# Reading a minibinder's interface with a winged-helix protein

The starting design is a 69-residue minibinder that lays two helices against its target, a winged helix-turn-helix domain-containing protein from Bacillota. All structures and binding effects described here are computed, not measured.

Target sequence: LMGALGSNTTAQEKTLLAFKGLTIDLNTYTVHTNKEEISLTGKELELLKFFTSNPGQVFTKTQLFRNVWDDNYIEDDNTVMVHIRKLRKKIEINPSNPKFIQTVWGIGYKFVGEKLED

Starting binder: QSPVEREIIRLRRRLDRLLWRVERANRNGEISDDLADSLIEGGASAFDANEITALSAAIDAAERVLNAQ

Predicted structure:
Amino acid sequence: LMGALGSNTTAQEKTLLAFKGLTIDLNTYTVHTNKEEISLTGKELELLKFFTSNPGQVFTKTQLFRNVWDDNYIEDDNTVMVHIRKLRKKIEINPSNPKFIQTVWGIGYKFVGEKLED
Amino acid sequence: QSPVEREIIRLRRRLDRLLWRVERANRNGEISDDLADSLIEGGASAFDANEITALSAAIDAAERVLNAQ
Repeated sequence: LMGALGSNTTAQEKTLLAFKGLTIDLNTYTVHTNKEEISLTGKELELLKFFTSNPGQVFTKTQLFRNVWDDNYIEDDNTVMVHIRKLRKKIEINPSNPKFIQTVWGIGYKFVGEKLED
Repeated sequence: QSPVEREIIRLRRRLDRLLWRVERANRNGEISDDLADSLIEGGASAFDANEITALSAAIDAAERVLNAQ
């Protein structure tokens, strides 16, 4: 049954990440919220994908930069805070009281969401 | 490291702490979204420039806002 291992539904299930109030379609680069379907820039999607693949884990600005921007020169974590704010404006009902992308003050950010079963 | 490099490192650390304070002040409703965006984007630009003048200007802007009541 070697073909079953290579043909299971894991790849198709991994293309849709569903949380209460937030659905991410990794194939079409679209996000659905309670508000509507929302287009993200490439970096906004990559950042959200990284967060939602690691729910509950706190990442520093430097860690987020290295994982999403993959810049191997200097510490260039300055753009992370800018992009977090842009992403919150798009996916949070109230960006000033975010429910998905939460700040851990003085440390970094984490994603909090109730994963929905597929 | 040179004295210039040490000063840049010091200014970057100070600016980083100030931008966390900006984010907190915005979350608490003490400064507007637009003002917080301006300060944080200006800070990101100053980090990218990585020069004493640019970093100092961003620090001064954030301090003026955070210290004003």

On binder helix 1, W20 nestles among target K61, M81, T103 and the stretch from W105 to Y109. Beside it, binder D16 forms a salt bridge with target K61, and binder E23 with target R85 and R88. Helix 2 sets I40 against target M81, V82 and R85, and pairs D37 with target R85 and K89.

Each step changes the baseline, meaning the best design so far.

## Polar contacts around target R85, N78 and K61

Step 1 tries N26D + F47Q, which is predicted to benefit binding. On helix 1, position 26 trades a hydrogen bond to target R85 for a salt bridge. On helix 2, F47 only leans on target N78, whereas glutamine also hydrogen-bonds to it and to the backbone of target D76 and N78. Both new residues seem suited to their polar surroundings, though neither is tested alone. The pair enters the baseline.

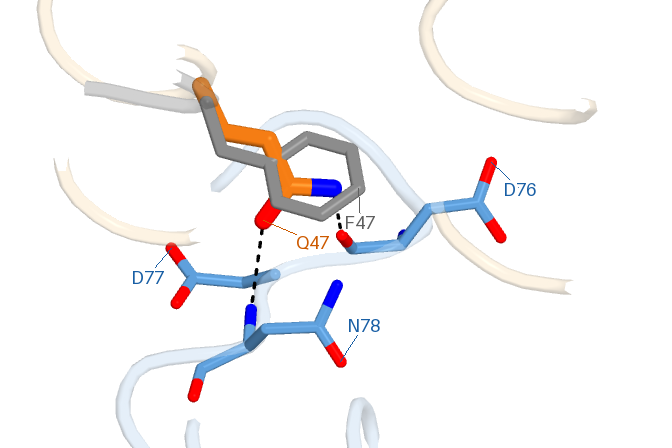
F47Q beside target D76, D77 and N78, with the old side chain gray, the new one orange and target residues blue. These views use one predicted model apiece and draw its polar contacts as dashes; the text goes by what most predictions agree on, which may be fewer bonds.

When step 2 introduces E23I + D33E, predicted binding weakens sharply. Isoleucine cannot keep E23's salt bridges to target R85 and R88, and it only grazes the surface. E33, on helix 2, gains a bridge to target K89, but the pose shifts and binder D16 loses target K61. Removing an acid from between arginines is the likelier cost.

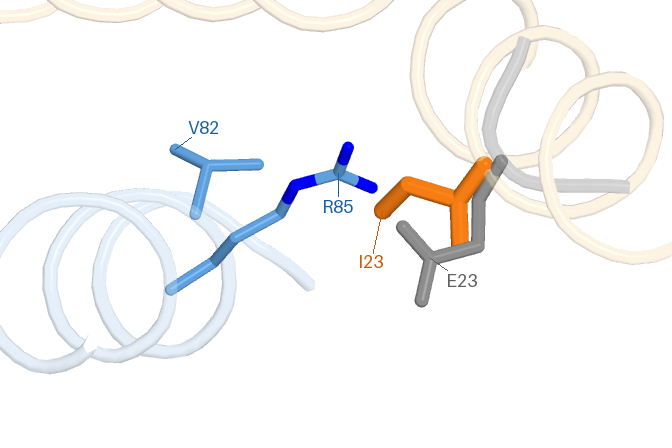
E23I near target V82 and R85, with the old binder laid onto the new pose.

In step 3, the binder carrying D16S is expected to underperform the baseline by a wide margin. Short, uncharged serine gives up the bridge to target K61 and hardly reaches target D77 and N78. That bridge appears worth having, even though it places the aspartate near the like-charged target D76.

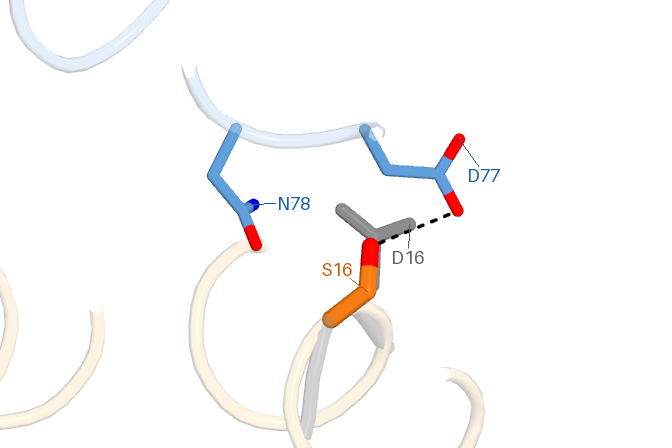
D16S near target D77 and N78, with the old binder laid onto the new pose.

## The side facing target W105

After R24E + D26N in step 4, modelled affinity stands far below the baseline's. Position 24, on helix 1, touches target W105 with either side chain, while position 26 falls back from a salt bridge to a hydrogen bond with target R85. Arginine can interact favorably with an aromatic face in a way glutamate cannot, so both changes may contribute.

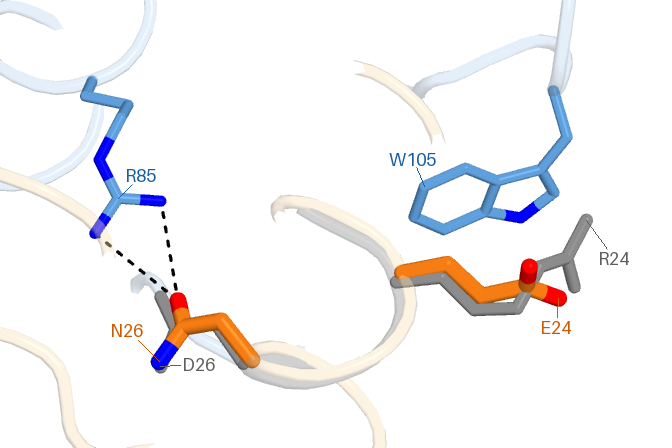
R24E + D26N with target R85 and W105.

Step 5, R13A + R24E, gives what is predicted to be a much poorer binder. In the baseline, R13 on helix 1 merely brushes target D76, and R24 rests on target W105. The variant cannot be placed reliably, leaving no new contacts to interpret.

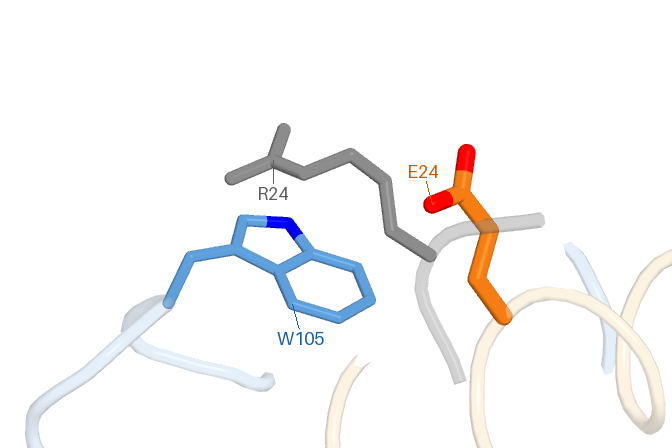
R24E beside target W105.

For predicted binding, step 6's R24K + E41P is strongly detrimental. Again, no trustworthy pose emerges. Lysine keeps the charge at 24, while proline replaces a helix 2 residue that touches target V82. Proline lacks the backbone NH used in helical hydrogen bonding and could distort the helix, but its share of the loss is unknown.

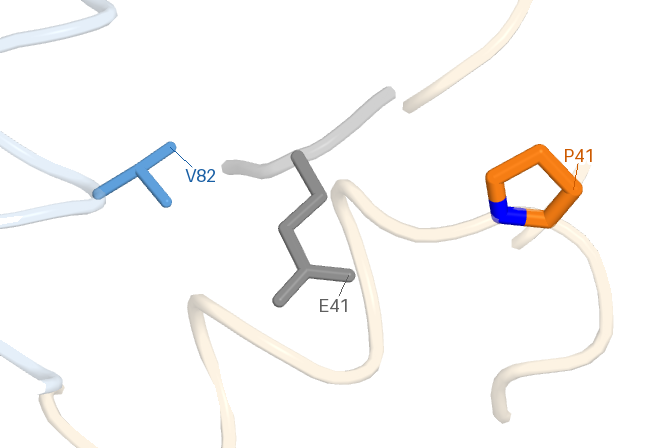
E41P near target V82, with the variant laid onto the earlier design's pose.

With R27Q + D48R in step 7, computed binding improves. R27, on helix 1, sits close to the like-charged target R88. Glutamine removes that charge, stays against target W105 and hydrogen-bonds to target T103. On helix 2, position 48 goes from having no lasting contact to a salt bridge with target D76. Better charge matching at either site could explain the gain, which comes although binder E23 loses its bridge to target R85 in this model. Both changes are carried forward.

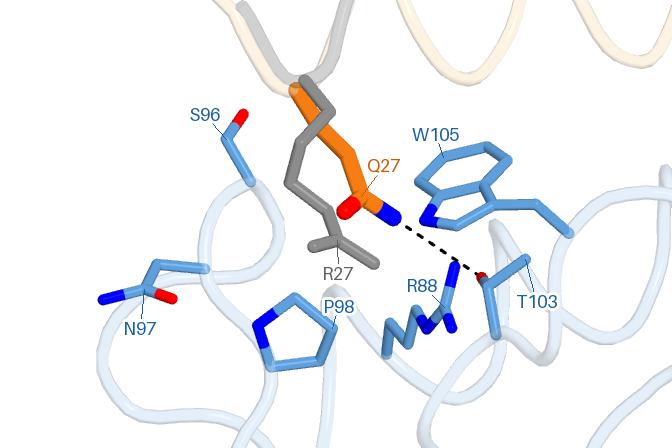
R27Q among target R88, S96, P98, T103 and W105.

## Around target V82 and the acidic patch at D76

The step 8 design, carrying E41W + R48E, falls far short of the baseline in prediction. Tryptophan at 41 touches target V82 just as glutamate does, while reversing the charge at 48 abolishes the bridge to target D76. The pose moves, and binder W20 and I40 both lose target M81. Added bulk, reversed charge or both may be responsible.

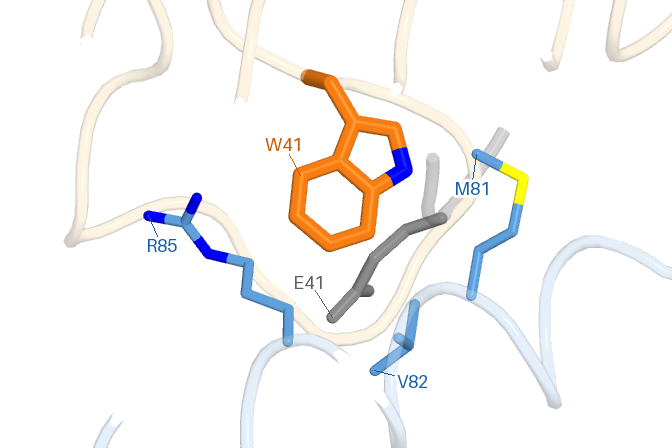
E41W near target M81, V82 and R85, with the old binder laid onto the new pose.

Step 9 makes R13P, and predicted affinity rises above the baseline's. Neither residue holds a steady contact with the target. Binder W20 even loses its touch on target W105, and binder Q47 a hydrogen bond to target N78, so the contacts do not explain the gain. P13 joins the baseline.

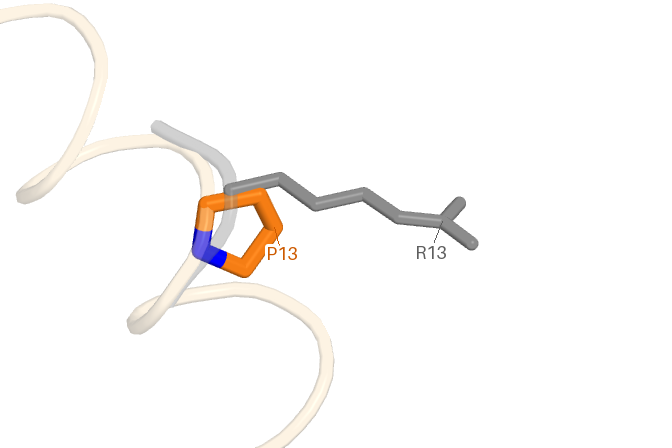
R13P, with no target residue close enough to be drawn.

L19P, in step 10, is likely a far poorer binder according to the model. L19 lies against target N78 and M81, whereas proline keeps only M81, and binder D16 loses its bridge to target K61. Unlike position 13, this site faces the target directly, so lost packing and a disturbed helix may both matter.

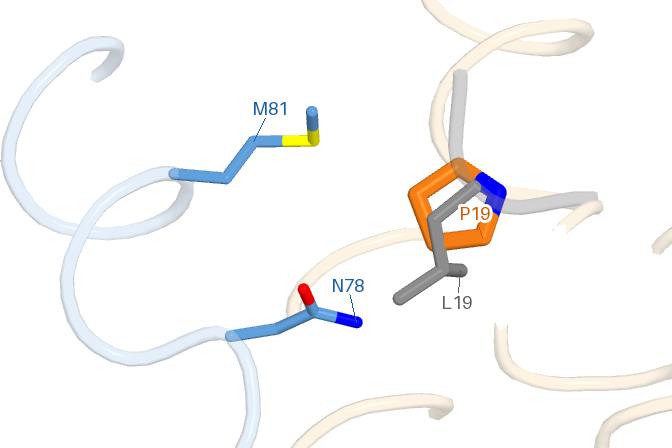
L19P beside target N78 and M81.

In step 11, D16H + L19E is predicted to harm binding greatly. Histidine contacts target D77 but forms no bridge to target K61. Glutamate at 19 hydrogen-bonds to target N78 but gives up the nonpolar contact with target M81. The result fits the separate losses seen with D16S and L19P.

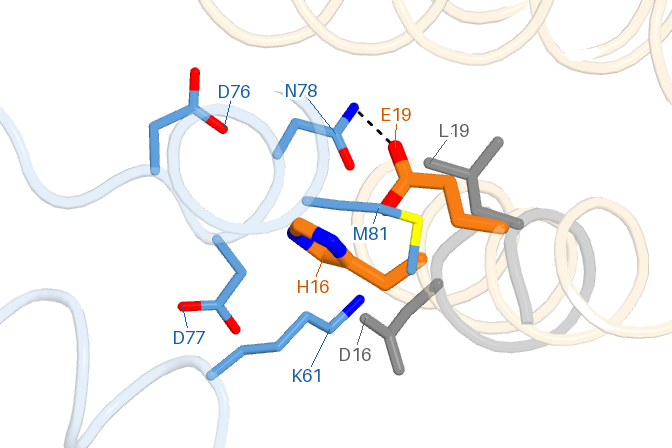
D16H + L19E among target K61, D76, D77, N78 and M81.

## Binder position 24 and the face of helix 2

When step 12 introduces R24E alone, modelled binding weakens. Glutamate still touches target W105, and binder W20 and Q47 regain contacts, so a simple contact inventory misses the cause. Arginine's pairing with the aromatic ring is a plausible explanation. The drop is milder than in steps 4 and 5, hinting that the partner changes there add to it, although the baseline differs.

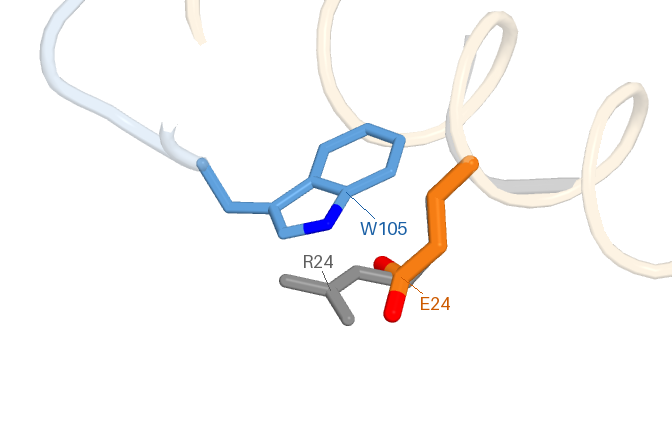
R24E against target W105.

Carrying R24F + R48F, the step 13 binder is predicted to trail the baseline badly. F24 retains contact with target W105, but F48 only skims target D76 and cannot form a salt bridge. Binder I40 and E41 also lose target V82. An aromatic ring seems a poor substitute for a positive charge beside this aspartate, though position 24 may share the cost.

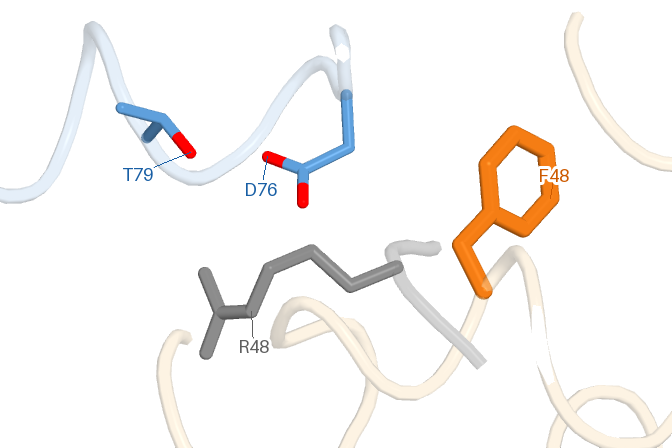
R48F near target D76 and T79.

After I40L in step 14, expected affinity lies below the baseline's. Leucine keeps target M81 and R85 but loses target V82, and a new bridge from binder E41 to target K86 does not compensate. Leucine and isoleucine are the same size and branch differently, so shape appears to matter here.

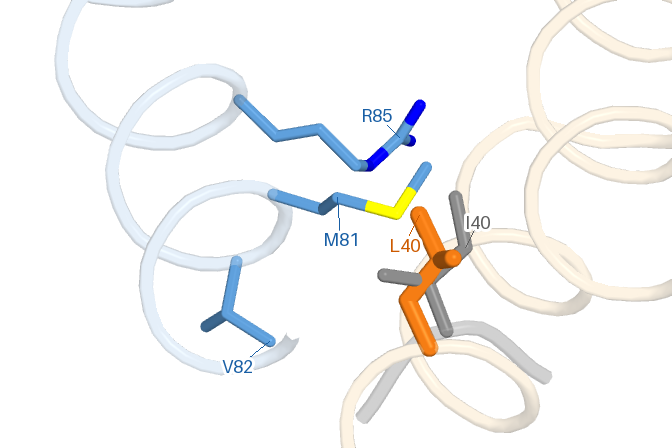
I40L against target M81, V82 and R85.

Step 15, A36Y + R48V, yields a much poorer binder in prediction. On helix 2, A36 scarcely reaches target R85, while tyrosine presses against both R85 and M81. Valine at 48 loses target D76. The pose shifts, separating binder D16 from target K61 and binder W20 from target M81. The tyrosine's new contacts may come at the expense of established ones.

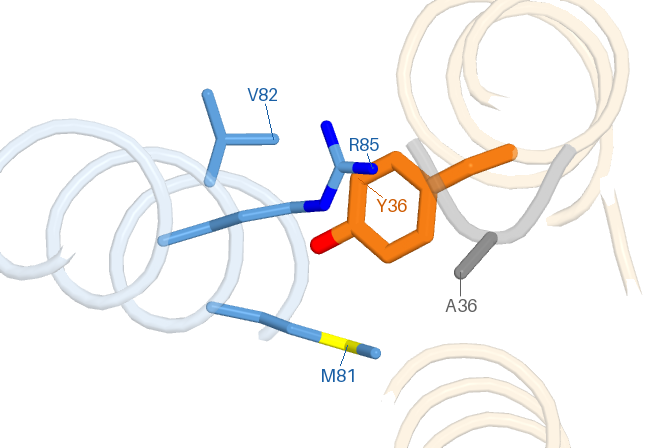
A36Y against target M81, V82 and R85.

Step 16's I40V + Q47E is detrimental to predicted binding. In a shifted pose, the smaller valine keeps target V82 but exchanges M81 and R85 for N78 and T79. E47 loses glutamine's hydrogen bonds to target D77 and the N78 backbone, and only grazes target I74. Glutamate lacks the amide's hydrogen-bond donor and brings negative charge to an acidic patch, which may explain its withdrawal.

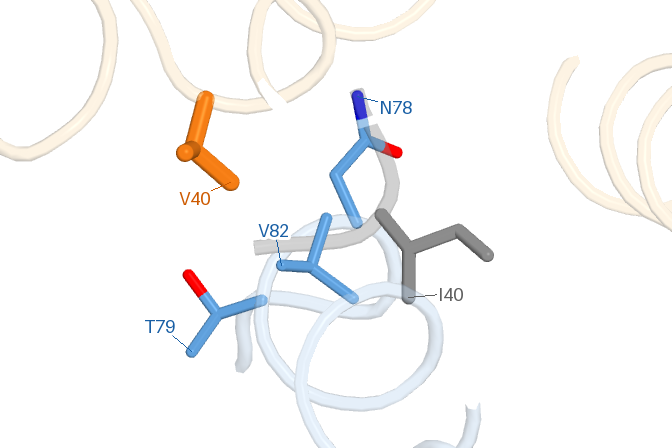
I40V near target N78, T79 and V82, with the old binder laid onto the new pose.

With A36S + Q47E in step 17, computed binding weakens severely. Serine makes fuller contact with target R85 than alanine does, but E47 has no stable partner. The binder repositions, and its W20 loses target K61 and M81. Q47E is a reasonable suspect in both this step and the previous one, though it is never isolated.

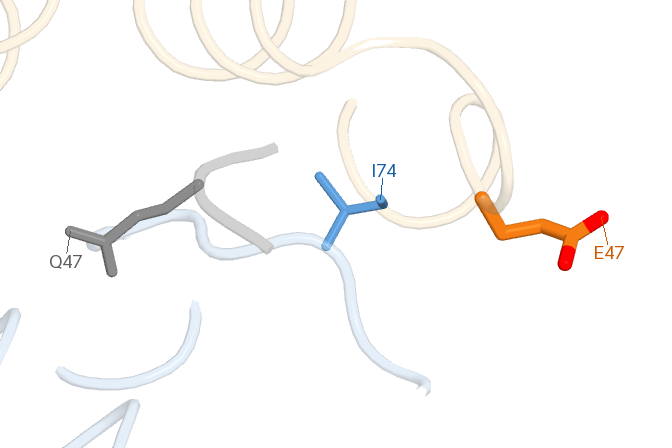
Q47E near target I74, with the old binder laid onto the new pose.

## Helix 1 between target R88 and W105

The step 18 binder, carrying E23Q + R24P, is predicted to perform far worse than the baseline. No dependable pose is found. Glutamine removes the charge that pairs with target R85 and R88, while proline replaces the arginine on target W105 and may bend the helix. Either could be damaging.

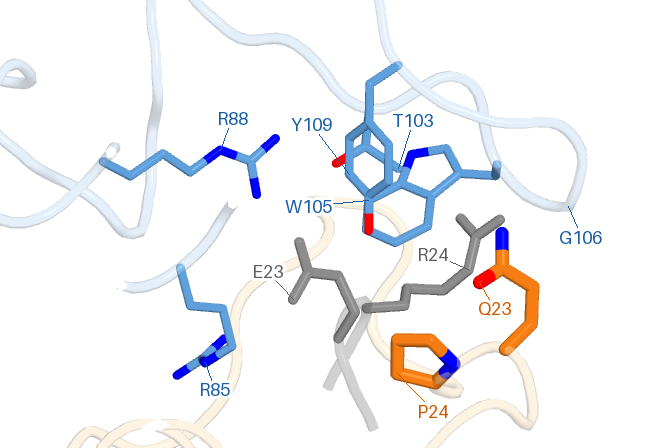
E23Q + R24P near target R85, R88, T103 and W105, with the variant laid onto the earlier design's pose.

## What this target wants

The best design is the baseline from step 9, carrying R13P + N26D + R27Q + F47Q + D48R. It is predicted to bind far better than the start, with a confidently modelled interface.

Final binder: QSPVEREIIRLRPRLDRLLWRVERADQNGEISDDLADSLIEGGASAQRANEITALSAAIDAAERVLNAQ

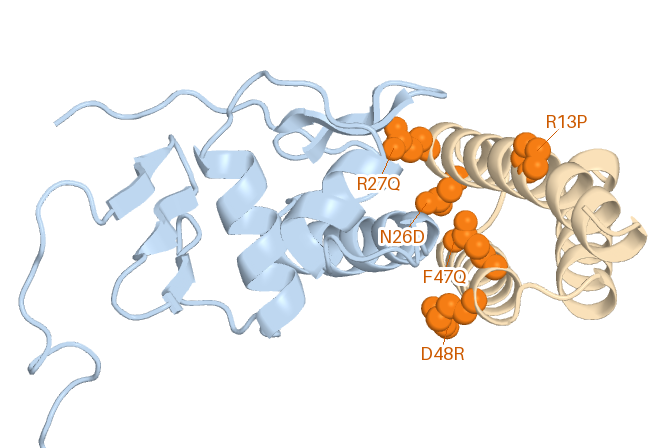
The final complex, with the target pale blue, the binder pale orange and side chains that differ from the start as orange spheres.

The predictions favor a nonpolar center around target M81, built from binder L19, W20 and I40. W20 is never varied, so its importance is inferred from its extensive contacts. At 40, even the closely related leucine fares worse than isoleucine.

Around that center, they favor matched charges: binder D16 facing target K61, acids at binder 23, 26, 33 and 37 facing target R85, R88 and K89, and binder R48 facing target D76. They also favor arginine at 24 against target W105, neutral glutamine at 27 by target T103, and glutamine at 47 to hydrogen-bond around target N78. Of these, only positions 16 and 24 are tested by single changes.

The same predictions argue against removing those salt bridges, placing glutamate at 24, 47 or 48, and putting proline into the contacting faces of the helices. Proline is favored at 13, off the interface, for reasons the contacts do not reveal.